Researcher: This site on the ferredoxin-type protein NapF is mostly loop, mixing charged side chains, greasy ones and backbone groups in need of hydrogen bonds. How does an 89-residue minibinder satisfy them all?

The target is: MHPRRRQFLRAPISAATPPRRPPNAVHEHRLALLCDACGECVAACPTDIIVLRDGLPELDFSRGECRLCGDCARACKPAALAPADAVRLDLRARIGATCLAIRGVECRICGDHCEAGAIRFRPARGGIRLPEIVPDACTGCGACFAPCPEAAIDIHPIMECST

The starting binder is: QYSIDELEKLAKEFMKKVIKKVEELKKKKIKVEQLYLQIYRYKDEDGKEYIEIGYWINFKGENYLGYFEIDPDDDEELLEEFLDFILEQ

This is the structural model for those sequences.
Amino acid sequence: MHPRRRQFLRAPISAATPPRRPPNAVHEHRLALLCDACGECVAACPTDIIVLRDGLPELDFSRGECRLCGDCARACKPAALAPADAVRLDLRARIGATCLAIRGVECRICGDHCEAGAIRFRPARGGIRLPEIVPDACTGCGACFAPCPEAAIDIHPIMECST
Amino acid sequence: QYSIDELEKLAKEFMKKVIKKVEELKKKKIKVEQLYLQIYRYKDEDGKEYIEIGYWINFKGENYLGYFEIDPDDDEELLEEFLDFILEQ
Repeated sequence: MHPRRRQFLRAPISAATPPRRPPNAVHEHRLALLCDACGECVAACPTDIIVLRDGLPELDFSRGECRLCGDCARACKPAALAPADAVRLDLRARIGATCLAIRGVECRICGDHCEAGAIRFRPARGGIRLPEIVPDACTGCGACFAPCPEAAIDIHPIMECST
Repeated sequence: QYSIDELEKLAKEFMKKVIKKVEELKKKKIKVEQLYLQIYRYKDEDGKEYIEIGYWINFKGENYLGYFEIDPDDDEELLEEFLDFILEQ
């Protein structure tokens, strides 16, 4: 007498997109329950990119990049940033319309900062090469964000479907 | 009876099936506007590991989140139920 009908949770949220969480962050519902706002992850980050917003950790790529080191997760006693064998960062880079190359001015700055080799420069009209993110190669580290002279880079959560 | 690694593999297969089905139905003007899925591997206080799939959904101008555990004994039924959930309101 146990029908296999699952009711899926519908916890309402005002934000349209997930926040940019540090590596190994648990799902948002658990994050709010586990995080005690102790700030140990902030202190542990070697590039000082973790800030607390509304008592929860968030990445600020204007301050630098994630080195994918996992130090923030190791410092998180309540495991709101969970211990794991591998460092998980659920973010990807996207290049927006203010990019100098898209507007016809030669620029390779994002590629010069991309250690993962995720940014290719595709030939386009007028002899300019356009940057293109290879999604599967991008680690989401954000190294390309701050150096961009036009602030054209967005580091966003991985999205499976957009209509 | 399933190891944690086997459960994680099943969760990855489940997510691939969801993504594939959503992409197939995109041409039919589905109501889901944005879908974020992620697999989470947790350990409880007793050291027991488990796998959850977490979601964040934009649907008809509303945003909501949730999660569920993968069920290896009933994964086809779970898939149908989750697809019904995300494709209908």

Modeller: Its strands meet the target's backbone, while its helices supply side-chain packing. These structures and binding effects, however plausible, are computed rather than measured.

Researcher: For tighter binding, is a binder with K26M, I39N and Y64I worth synthesizing?

Modeller: Likely yes; it is predicted to bind better and becomes the baseline. In helix 1, Met26 lies against target Cys161, Ser162 and Thr163, an area lysine only grazed. In strand 3, Ile64 gives up tyrosine's hydrogen bond to target Arg10 but packs against both Arg10 and Ala11. Asn39, in strand 1, stays peripheral. Added nonpolar contact may explain the gain, though no edit is isolated.

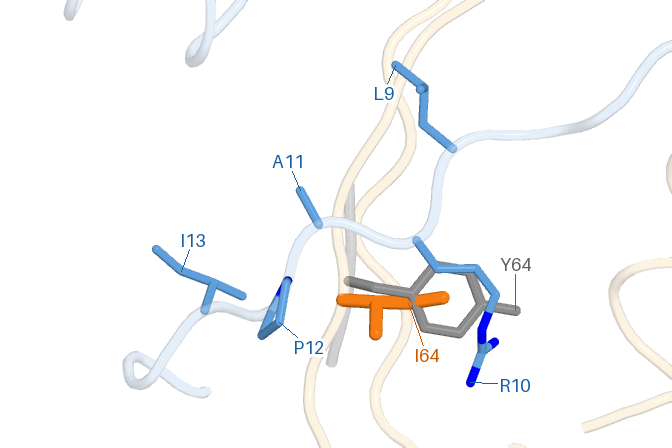
Y64I beside target Leu9 to Ile13, with the old side chain gray, the new one orange and target residues blue. Dashes in these pictures mark polar contacts in a single prediction; only those that persist from model to model count as bonds in the text.

Researcher: Does adding L78M, F85Y and Q89Y make it hold on more tightly?

Modeller: Seemingly not; its predicted grip loosens. In helix 2, Met78 loses leucine's contact with target Phe8, and Tyr85 keeps Phe8 but loses target Arg10. At the binder's end, Tyr89 drops glutamine's hydrogen bond to that arginine. The helix probably fits this loop less closely.

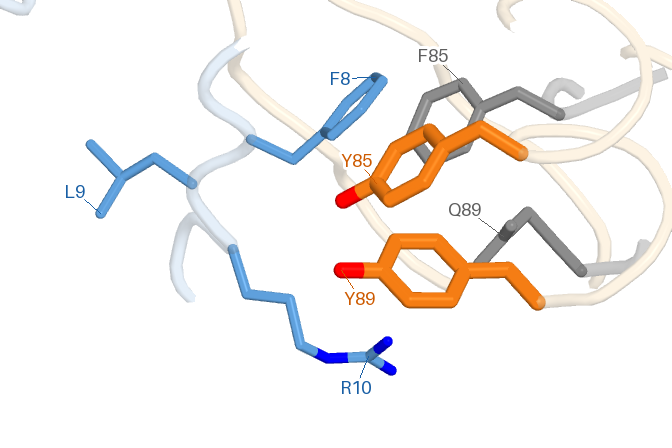
F85Y and Q89Y beside target Phe8, Leu9 and Arg10.

Researcher: Does the design with N63I and E77Y gain or lose affinity against the baseline?

Modeller: It loses a great deal of predicted affinity. Binder Asn63, in strand 3, pairs backbones with target Ile13 and hydrogen-bonds to the backbone of Ser14 and Ala15. Isoleucine has no polar side chain and merely rests against target Ala16. Position 77, in helix 2, hardly engages either way, so the lost bonds are the likelier cause.

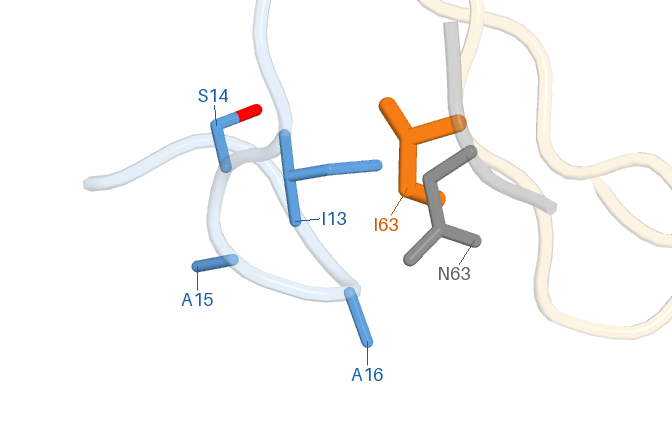
N63I beside target Ile13 to Ala16.

Researcher: I'm worried I19Y, Y40E and N63V might wreck binding. Should I be?

Modeller: Yes, binding is predicted to worsen sharply. No reliable bound arrangement emerges, so the new contacts are unknown. In the baseline, helix 1's Ile19 covers target Met159 to Cys161, and strand 1's Tyr40 covers target Val26 and His27. The edits add bulk at the first patch, put charge at the second and remove the binder's Asn63 amide. Any could hurt.

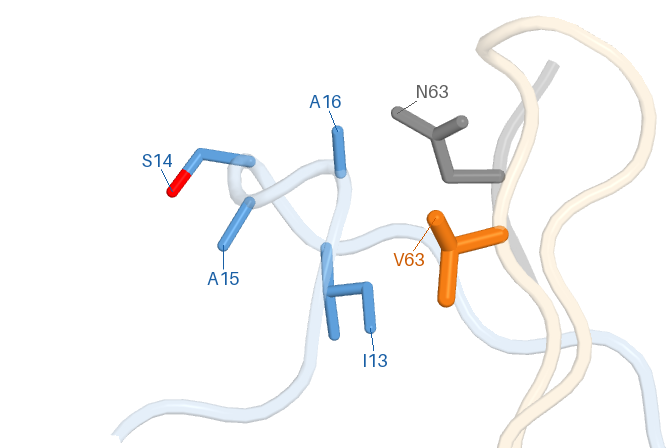
N63V beside target Ile13 to Ala16.

Researcher: Does binding get worse or better with Q38H and Q89Y?

Modeller: Much worse, the prediction says. In strand 1, His38 meets target Pro157, whereas glutamine met Asp90. Binder Tyr89 keeps the hydrogen bond to target Arg10 this time. However, binder Glu62 loses its salt bridge to that arginine and binder Asn63 loses backbone bonds, suggesting a disturbance beyond the edited positions.

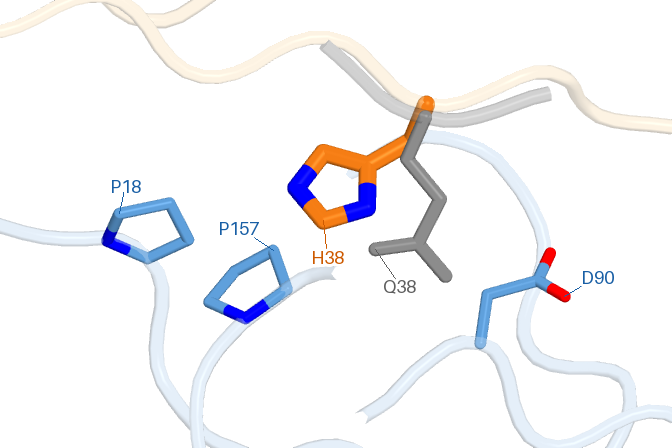
Q38H beside target Pro18, Asp90 and Pro157.

Researcher: Is the design with Q34K and F59M worth making?

Modeller: Likely yes; computed binding improves, and both edits join the baseline. Lys34, in strand 1, touches target Ser162 just as glutamine did. Met59, in strand 2, only brushes target Arg10, while phenylalanine had no lasting contact. The contacts don't explain this gain.

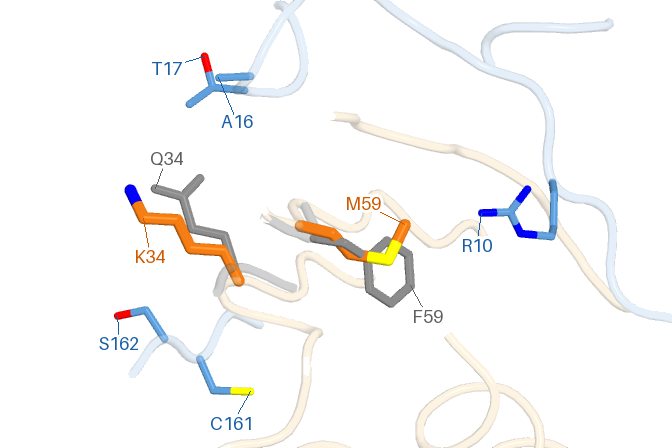
Q34K and F59M with target Arg10, Ala16, Thr17, Cys161 and Ser162.

Researcher: Do E8K, L35V and E81D tighten the hold?

Modeller: Seemingly not; the modelled grip loosens drastically, with no trustworthy placement of the binder. Glu8, in helix 1, forms a salt bridge with target Arg88, which lysine could repel. The other edits shorten strand 1's Leu35, against target Cys161, and helix 2's Glu81, paired with target Arg6. Their effects can't be separated.

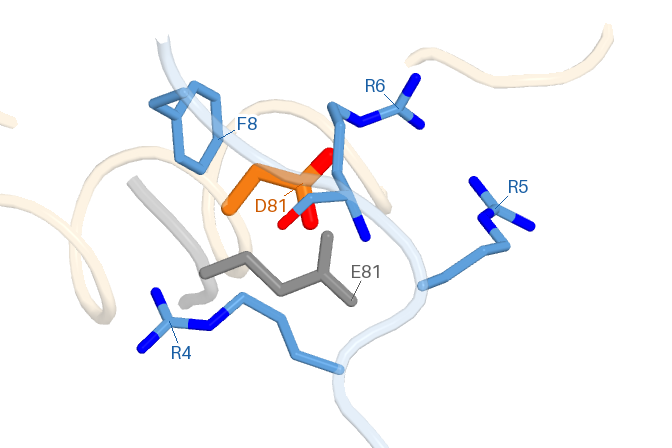
E81D, laid onto the earlier design's pose, beside target Arg4, Arg5, Arg6 and Phe8.

Researcher: Is affinity gained or lost with Y40H and D74F?

Modeller: A large loss is predicted. Binder His40 keeps tyrosine's packing against target Val26 and His27 and adds a hydrogen bond to the latter's backbone. But Phe74, in a binder loop, abandons aspartate's salt bridge to target Arg5, and the binder's Glu8 bridge also disappears. Lost charge pairing may outweigh the new bond.

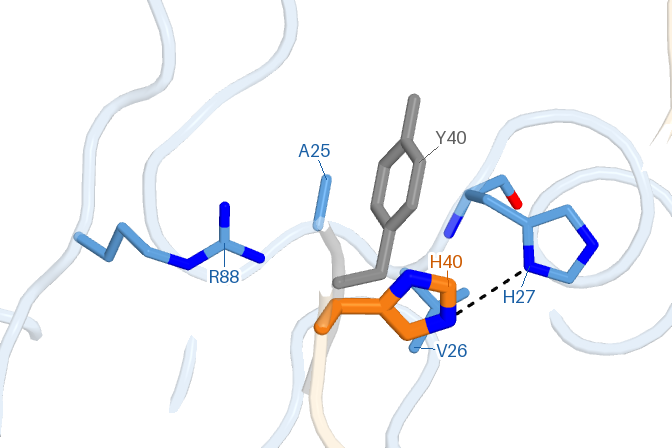
Y40H beside target Ala25, Val26, His27 and Arg88.

Researcher: Should I worry about N39G and I64F?

Modeller: Yes, binding is expected to fall steeply. Binder Gly39 gains a backbone hydrogen bond to target Arg88, and binder Phe64 keeps target Arg10 while trading Ala11 for Pro12. That doesn't explain such a drop, though glycine's flexibility might destabilize the strand.

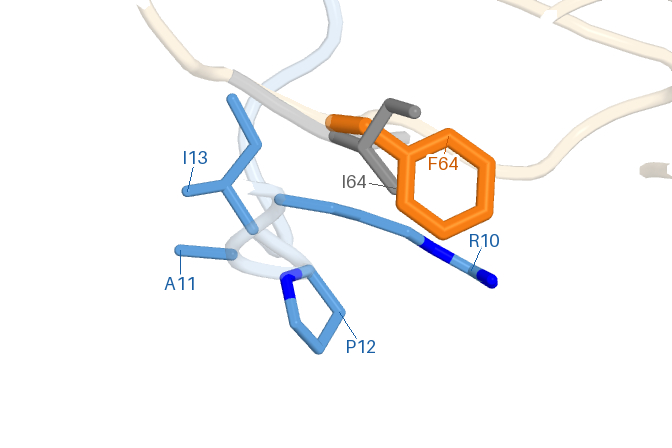
I64F beside target Arg10 to Ile13.

Researcher: Is binding worse or better with I30N, K43R and I64Y?

Modeller: Most likely worse, as modelled. Binder loop position 30 stays off the target, and strand 1's Arg43 just grazes target Pro83. The restored Tyr64 adds target Pro12 to isoleucine's contacts, but binder Leu65 loses packing with target Ala11, and binder Gln89 its bond to Arg10. The ring may unsettle nearby contacts.

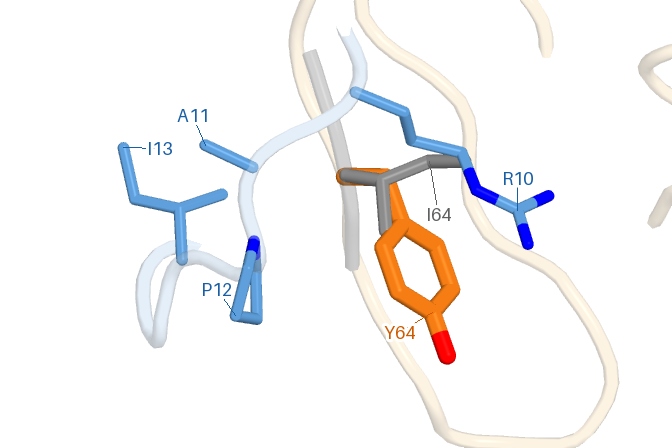
I64Y beside target Arg10 to Ile13.

Researcher: Would I30F, Y67F and I70F merit synthesis?

Modeller: Likely yes; tighter binding is predicted, making this the baseline. In strand 3, Phe67 retains target Leu9 and His27 and adds His29, perhaps settling better without the hydroxyl. Binder Tyr42 and Tyr50 gain hydrogen bonds to the target's His27 backbone and Arg30, respectively. Loop positions 30 and 70 have no stable target contact before or after, but could help indirectly.

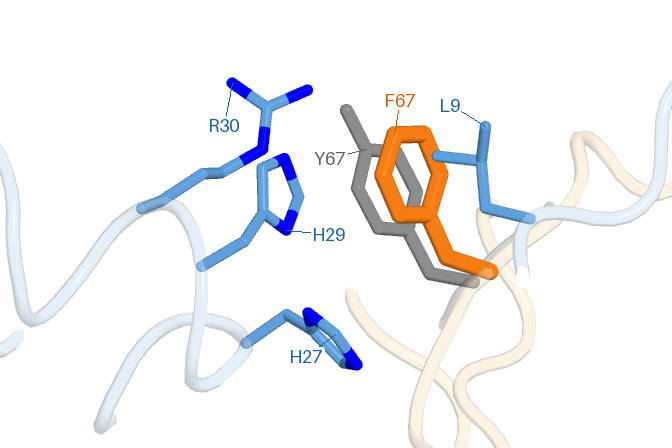
Y67F beside target Leu9, His27, His29 and Arg30.

Researcher: Does the design with I19M, E69Q and E81Q grip more tightly?

Modeller: Seemingly not; its computed hold weakens. Binder Met19 adds target Met159, while position 69 in strand 3 stays unengaged. Binder Gln81 hydrogen-bonds to target Arg6 and the Arg4 backbone but forfeits the Arg6 salt bridge. A neutral amide may suit this arginine-rich stretch less well.

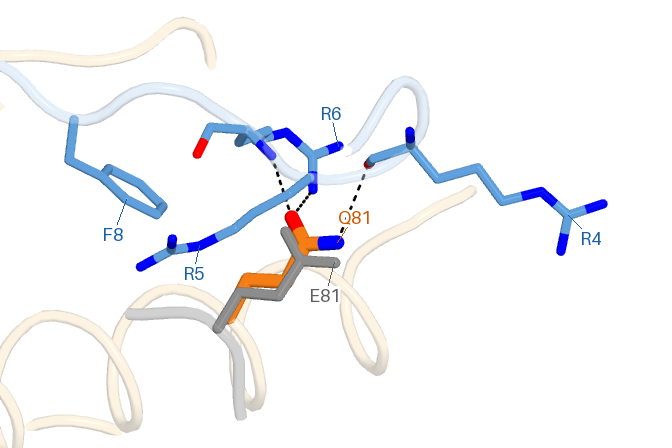
E81Q beside target Arg4, Arg5, Arg6 and Phe8.

Researcher: Explain whether Y50T and F82S raise or lower affinity.

Modeller: They lower predicted affinity greatly. In strand 2, Thr50 loses tyrosine's hydrogen bond to target Arg30. In helix 2, Ser82 loses the aromatic packing against target Phe8. Both replacements are probably too short to reach.

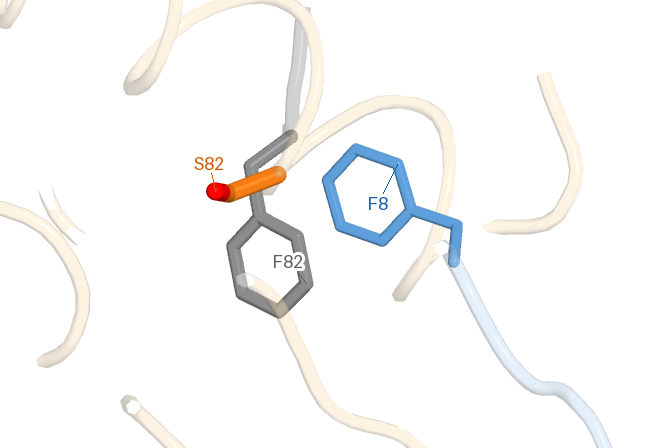
F82S beside target Phe8.

Researcher: Could E33K, Y55F and L78I damage binding?

Modeller: Yes, it is predicted to worsen. Lys33, in strand 1, preserves the backbone pairing with target Thr163. Phe55, in strand 2, still touches target Phe8 but lacks the hydroxyl that bonded to the target's Leu9 backbone. Binder Ile78 keeps target Arg6 and loses Phe8. Either loss could matter.

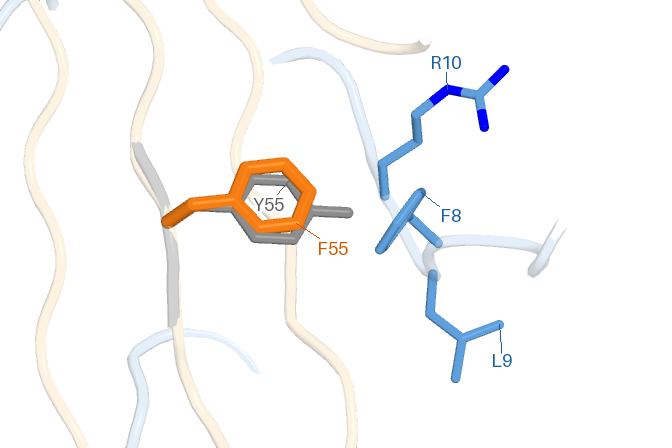
Y55F beside target Phe8, Leu9 and Arg10.

Researcher: Which way does binding go with E33Q, Y36L and E81D?

Modeller: It is predicted to get far worse. In strand 1, Leu36 keeps target Pro18 and Pro157 but loses tyrosine's reach to Thr17 and Glu160. Binder Gln33 and Asp81 preserve their positions' contacts, including the salt bridge. The missing ring is the natural suspect, though the shorter acid may contribute.

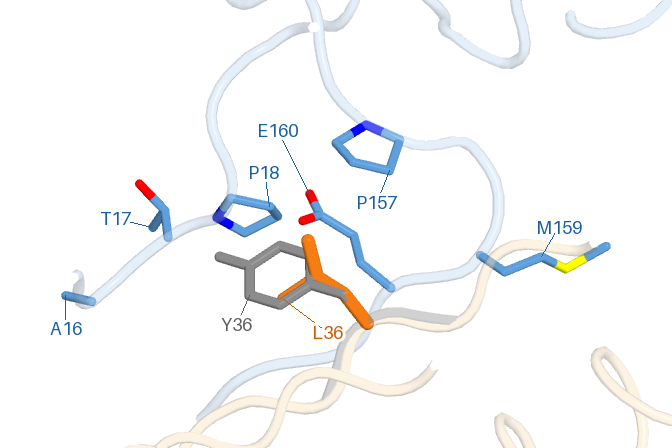
Y36L with target Thr17, Pro18, Pro157 and Glu160.

Researcher: Is the design with E8D, M15L and E23D worth synthesizing?

Modeller: No, it is expected to bind much more weakly. All three edits lie in helix 1. Asp8 loses the salt bridge to target Arg88, Asp23 scarcely reaches target Cys161 where glutamate packed, and Leu15 still meets target Met159. The shorter acids seem to lack reach.

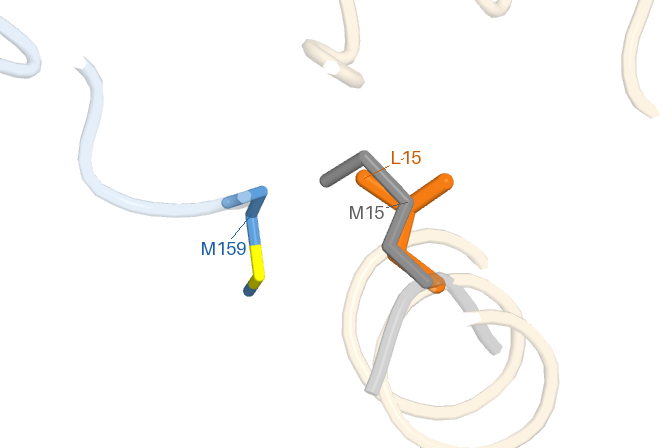
M15L beside target Met159.

Researcher: Which design is best overall?

Modeller: The baseline carrying K26M, I30F, Q34K, I39N, F59M, Y64I, Y67F and I70F. It is predicted to bind far better than the start, with a confidently modelled interface.

Its sequence is: QYSIDELEKLAKEFMKKVIKKVEELMKKKFKVEKLYLQNYRYKDEDGKEYIEIGYWINMKGENILGFFEFDPDDDEELLEEFLDFILEQ

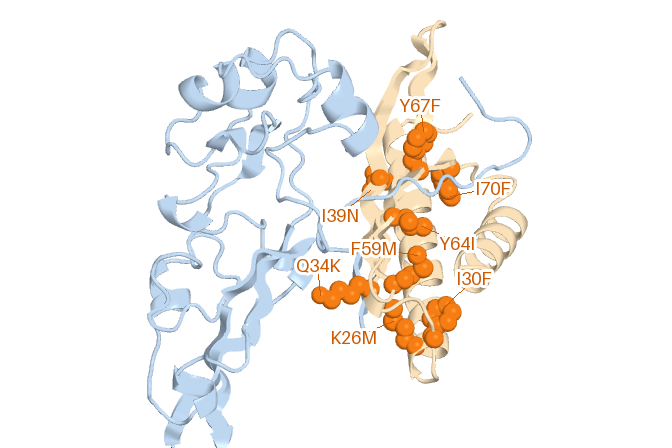
The final complex, with the target pale blue, the binder pale orange and side chains that differ from the start as orange spheres.

Researcher: So what does this target want from a binder?

Modeller: The edits come in groups, so single-position preferences are inferences. The predictions favor surrounding target Phe8 with the binder's hydrophobic Leu78, Phe82 and Phe85, and laying Met26 along the target's tail. They favor rings at binder positions 36, spanning two target segments, and 67, against target Leu9, His27 and His29, but isoleucine over a ring at 64.

For polar contacts, they favor binder Asn63 and Tyr55 bonding to the target's backbone, Tyr50 reaching target Arg30, and the acids Glu8, Asp74 and Glu81 facing target arginines. They argue against shortening, neutralizing or reversing those acids, removing the groups that bond to backbone, or shrinking the binder's rings at 36, 50 and 82.